# A nanobody against ribosomal protein bL21

Our target was large ribosomal subunit protein bL21 from Pectobacterium carotovorum subsp. carotovorum: MYAVFQSGGKQHRVSEGQTVRLEKLDIATGEAVEFDQVLMVANGEEIKIGVPFVDGGKIKAEVVAHGRGEKVKIVKFRRRKHYRKQAGHRQWFTDVKITGISA

Our starting binder was this nanobody: EVQLVESGGGLVQPGGSLRLSCAASGRIDERDPMGWFRQAPGKGRELVASIWSSIGITYYPDSVEGRFTISRDNAKRMVYLQMNSLRAEDTAVYYCAAFERISPGTIKSYWGQGTQVTVSS

The site spanned target strands bearing Val4, Gln11, Leu39, Met40, Ile47 and Ile49, and a loop running through Val51, Pro52, Phe53 and Asp55. Numbering is sequential along each chain, without an antibody scheme.

Every structure and binding outcome here came from a model's prediction, and none from an assay. Each design was compared with the parent sequence, meaning the best one up to that point.

## Pro33 to Val

We began in CDR1, where the binder's Pro33 rested against target Val51. With Val introduced, binding was predicted to improve, and this became the parent sequence. Val kept Val51 and also reached target Ile49, so its branched side chain probably covered more of this hydrophobic patch.

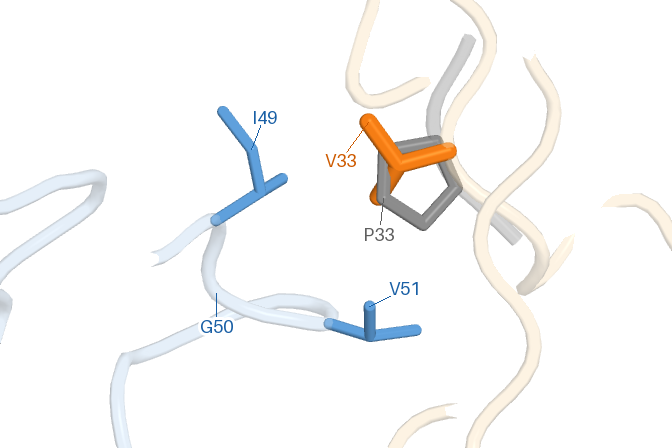
Pro33 to Val beside target Ile49, Gly50 and Val51, with the old side chain gray, the new one orange and target residues blue. The close-ups each come from a single predicted structure, whose polar contacts are dashed; some don't hold up in repeat predictions, and the text doesn't count them.

## Tyr59 to Leu and Gly105 to Ala

In CDR2, Tyr59 touched target Val4 and Met40; in CDR3, the Gly105 backbone hydrogen-bonded to target Asp55. Replacing both left the binder about equally potent in the prediction, and neither change was kept. Leu traded Met40 for target Gln11 and Leu39, while Ala only grazed Asp55. Gains and losses may have cancelled.

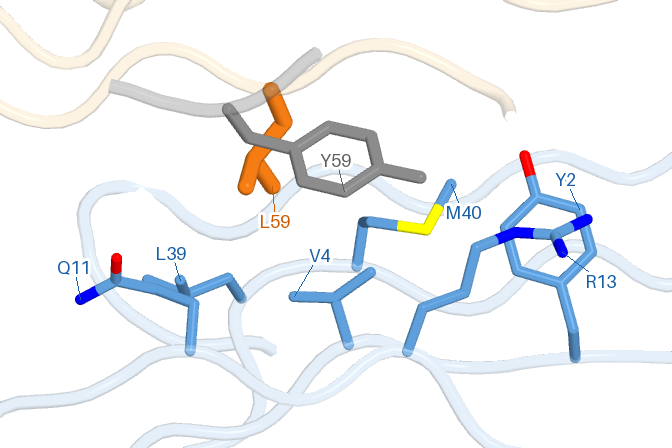
Tyr59 to Leu, with target Val4, Gln11, Leu39 and Met40.

## Ile107 to Leu

The binder's Ile107, in CDR3, lay against target Val51. The Leu variant was predicted to engage the target less strongly, and was dropped. Leu added target Ile49, but binder Arg101 lost its hydrogen bonds to the target's Val51 and Phe53 backbone, probably the greater cost.

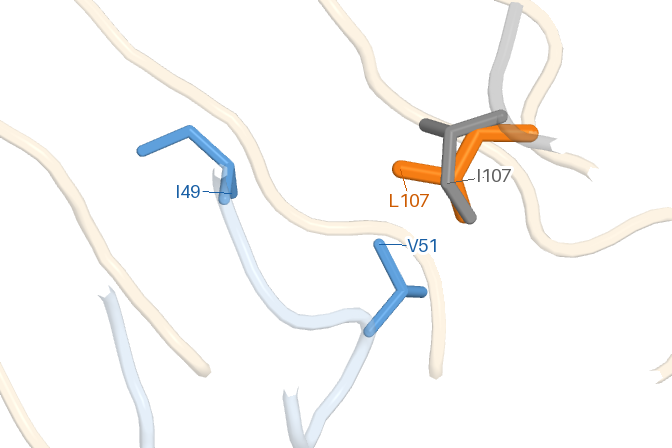
Ile107 to Leu, with target Ile49 and Val51.

## Ile107 to Tyr

Next, that same neighbor of target Val51 became Tyr. The modelled grip loosened, so Ile stayed. Tyr touched target Ile49 and Val51 and hydrogen-bonded to the target backbone at Ile47 and Ile49. However, binder Arg101 lost its links to target Phe53 and Asp55, and binder Gly105 also released Asp55. The ring may have displaced CDR3.

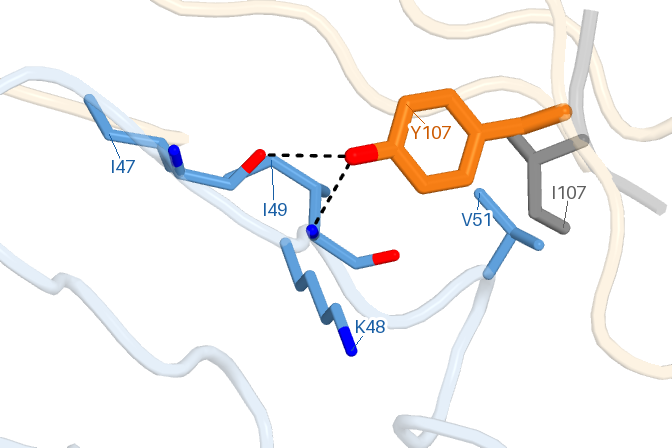
Ile107 to Tyr, with target Ile47, Lys48, Ile49 and Val51.

## Ile57 to Leu

Back in CDR2, Ile57 touched target Gln6, Gln11 and Leu39. So, Leu versus the parent sequence: the variant was predicted to bind more weakly, and was set aside. Leu lost Gln6 and gained nothing in exchange, suggesting that its different branching fitted less well.

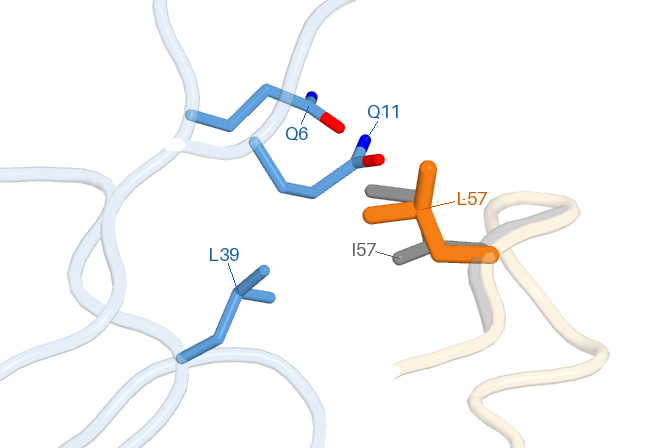
Ile57 to Leu, with target Gln6, Gln11 and Leu39.

## Pro104 to Ala

Pro104, in CDR3, only brushed target Asp55. Computed for Ala: essentially unaltered binding, so Pro remained. Ala was just as peripheral, and the loop apparently did not need proline's rigidity.

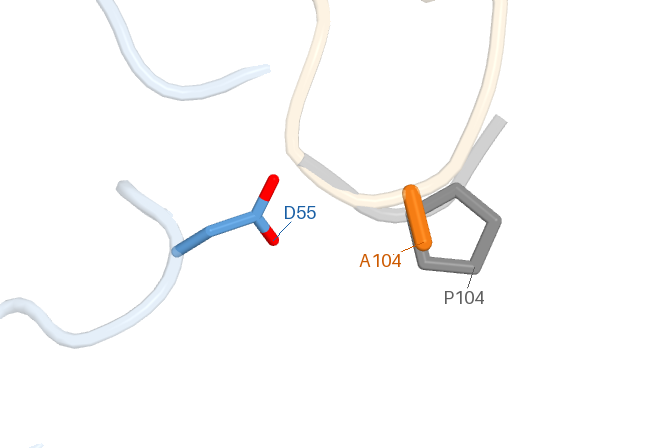
Pro104 to Ala, with target Asp55.

## Trp52 to Asn

The binder's Trp52, in CDR2, lay against target Leu39 and Pro52 and hydrogen-bonded to the target backbone at Gly50 and Pro52. With Asn introduced, predicted binding weakened, and Trp was retained. Only the nonpolar contact with Pro52 survived, and binder Arg101 lost its bond to target Phe53. Asn was probably too small to match an indole, which offers both a broad face and a hydrogen-bond donor.

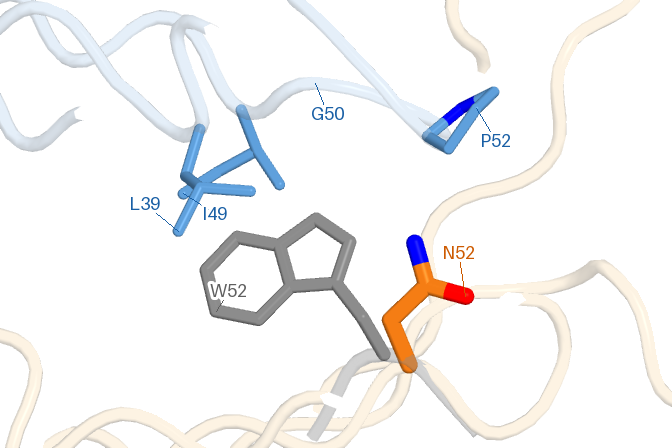
Trp52 to Asn, with target Leu39, Ile49, Gly50 and Pro52.

## Ile107 to Asn

We returned to Ile107, beside target Val51. Asn left the binder about as potent in the model, and was not adopted. It exchanged the Val51 contact for a hydrogen bond to the target's Ile49 backbone. Unlike Leu and Tyr, it spared binder Arg101's bonds, which may have mattered more than hydrophobicity here.

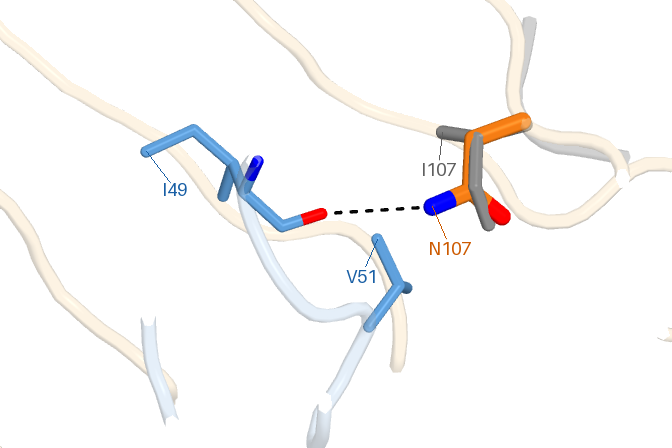
Ile107 to Asn, with target Ile49 and Val51.

## Ile57 to Gln and Pro104 to Val

This design replaced Ile57, against target Gln6, Gln11 and Leu39, and Pro104, at the fringe of target Asp55. It was predicted to engage about as strongly as the parent sequence, which stood. Gln hydrogen-bonded to target Gln6 and the Gly9 backbone, while Val stayed peripheral. Binder Thr58 and Tyr59 gained bonds to target Gln11 and Arg13, respectively. Such bonds may merely have repaid the cost of shedding water.

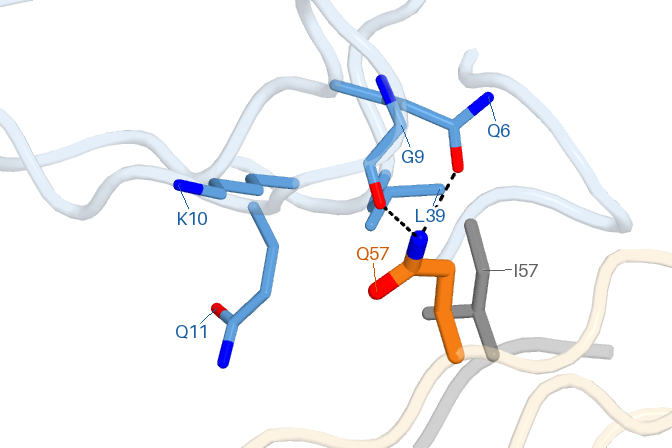
Ile57 to Gln, with target Gln6, Gly9, Gln11 and Leu39.

## Arg101 to Thr

In CDR3, Arg101 touched target Val51, hydrogen-bonded to the Val51 and Phe53 backbone, and formed a salt bridge with target Asp55. Once it became Thr, the predicted grip was looser, so Arg stayed. Only the Val51 hydrogen bond remained, and binder Gly105 also let go of Asp55. Thr presumably lacked the reach and the charge.

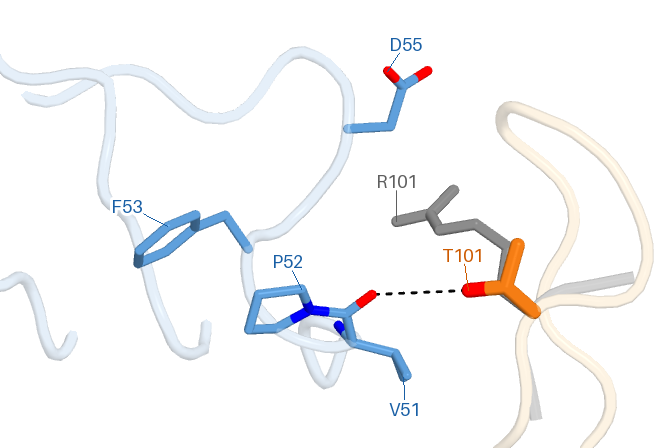
Arg101 to Thr, with target Val51, Pro52, Phe53 and Asp55.

## Pro104 to Ser

Pro104, still at the edge of target Asp55, next became Ser. Variant versus parent sequence: predicted binding was about the same, and Pro stayed. Ser scarcely met Asp55, its hydroxyl apparently adding nothing.

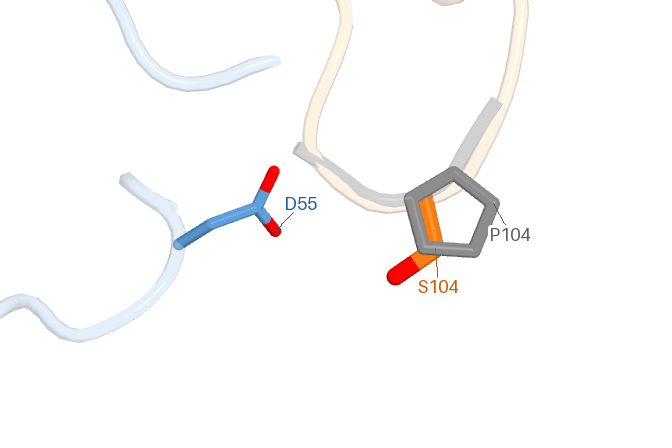
Pro104 to Ser, with target Asp55.

## Arg31 to His

Arg31, in CDR1, made only glancing contact with target Val51. Computed for His: much the same binding, so the replacement was not kept. His was similarly remote, probably too far out to matter.

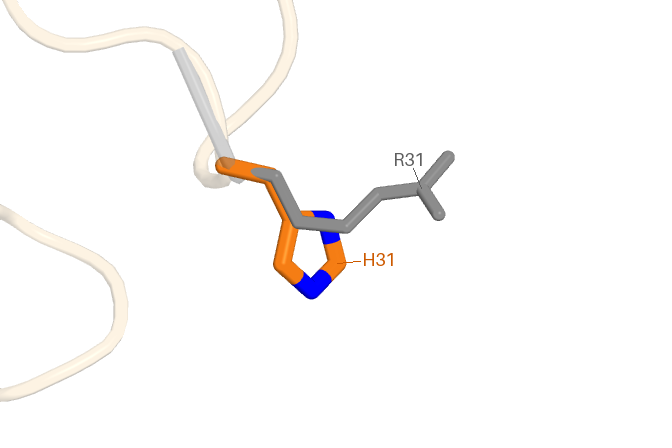
Arg31 to His, with no target residue near enough to be drawn.

## Ile57 to Phe

Ile57 still sat against target Gln6, Gln11 and Leu39. With Phe introduced, predicted binding improved, giving a new parent sequence. Like Leu, Phe gave up Gln6, but it reached target Val4, probably filling hydrophobic space the other side chains had missed. Its neighbors adjusted too: binder Trp52 gained target Met40, binder Ile55 exchanged target Pro52 for Leu39, and binder Tyr59 hydrogen-bonded to target Tyr2.

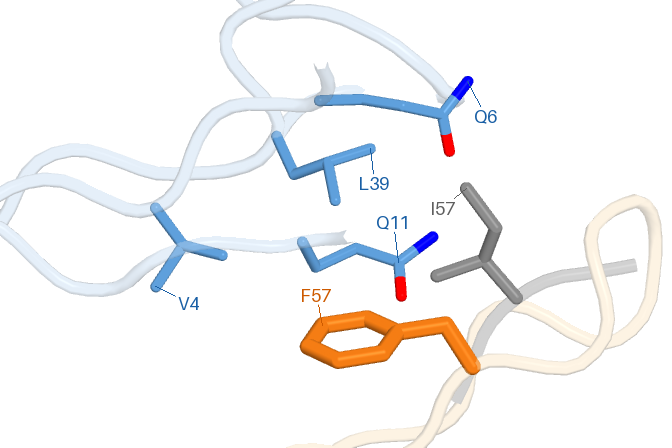
Ile57 to Phe, with target Val4, Gln6, Gln11 and Leu39.

## Arg101 to Gln

Arg101 still linked target Val51, Phe53 and Asp55. Gln rendered the binder less potent in the prediction, and was discarded. It touched Val51 but made neither the backbone hydrogen bonds nor the salt bridge. As with Thr, a shorter, neutral side chain seemed unable to span this loop.

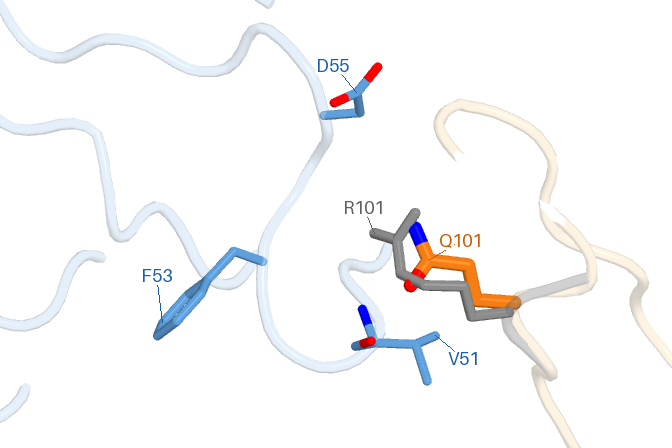
Arg101 to Gln, with target Val51, Phe53 and Asp55.

## Tyr59 to Phe and Phe99 to Trp

The binder's Tyr59 now touched target Tyr2, Val4, Arg13 and Met40, hydrogen-bonding to Tyr2 and Arg13. Phe99, in CDR3, met target Ile49. The double variant was predicted to engage more strongly and became the parent sequence.

Phe59 kept those neighbors without the hydrogen bonds, and Trp99 stayed on Ile49. Binder Phe37 picked up target Ile47, and binder Trp52 reached Ile49. Closer hydrophobic packing was a plausible cause, though neither replacement could be credited alone.

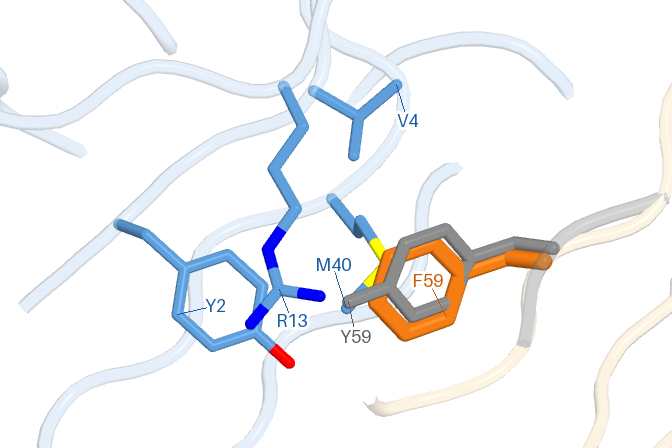
Tyr59 to Phe, with target Tyr2, Val4, Arg13 and Met40.

## Val33 to Thr

The binder's Val33 rested on target Ile49 and Val51. Once it became Thr, the modelled grip was about as tight, and Val was retained. Thr kept Ile49 and hydrogen-bonded to the target's Gly50 backbone, perhaps offsetting its loss of Val51 and binder Trp52's loss of Ile49.

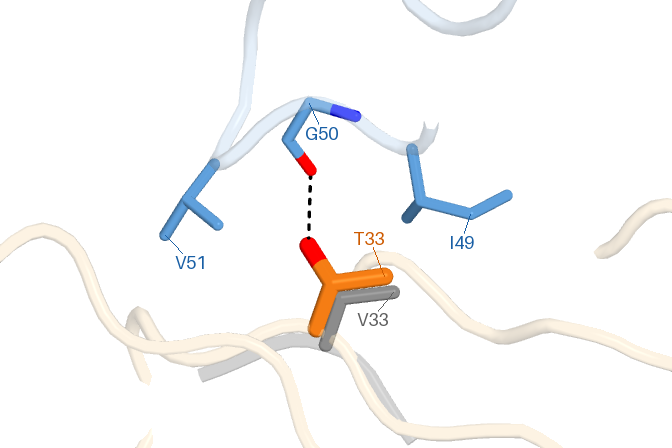
Val33 to Thr, with target Ile49, Gly50 and Val51.

## Ile55 to Trp

In CDR2, Ile55 touched target Leu39. So, Trp versus the parent sequence: predicted binding was weaker, and Ile stayed. Trp added target Pro52, but binder Trp52 lost target Ile49. The bulky newcomer may have nudged its neighbor out of place.

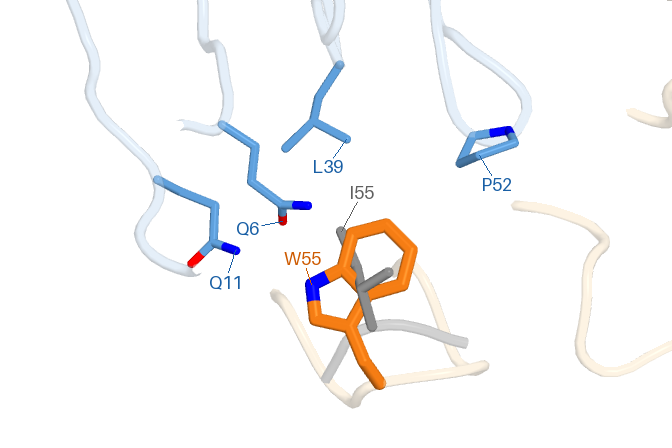
Ile55 to Trp, with target Gln6, Gln11, Leu39 and Pro52.

## The resulting design and its interface

The best design carried Pro33 to Val, Ile57 to Phe, Tyr59 to Phe and Phe99 to Trp. It was predicted to bind far better than the start, with a confidently modelled interface.

Its sequence was: EVQLVESGGGLVQPGGSLRLSCAASGRIDERDVMGWFRQAPGKGRELVASIWSSIGFTFYPDSVEGRFTISRDNAKRMVYLQMNSLRAEDTAVYYCAAWERISPGTIKSYWGQGTQVTVSS

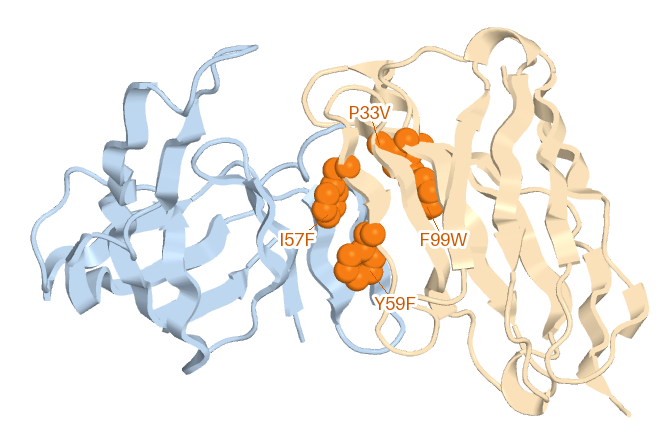
The final complex, with the target pale blue, the binder pale orange and side chains differing from the start as orange spheres.

So what did this target want? The predictions favored aromatic coverage of its strands: binder Phe57 over target Val4, Gln11 and Leu39, and binder Trp52 across target Leu39, Met40, Ile49 and Pro52, with hydrogen bonds to the backbone. Binder Phe59 and Trp99 were favored as a pair. Position 33 suited a small branched residue, Val or Thr, against target Ile49.

At the target's Val51 to Asp55 loop, the predictions favored binder Arg101, long and positively charged. Binder framework residues also made contacts, though none was varied: Phe37 and Leu47 with target Ile47, Gly44 with target Glu45, and Asp62 with target Arg13.

On the binder, the predictions argued against shortening Trp52 or Arg101, against Leu at 57 or Trp at 55, and against Leu or Tyr at 107, where Ile or Asn left Arg101 undisturbed. Positions 31 and 104 tolerated the replacements tried. Extra contacts, polar or nonpolar, did not reliably help, especially when they disturbed Trp52 or Arg101.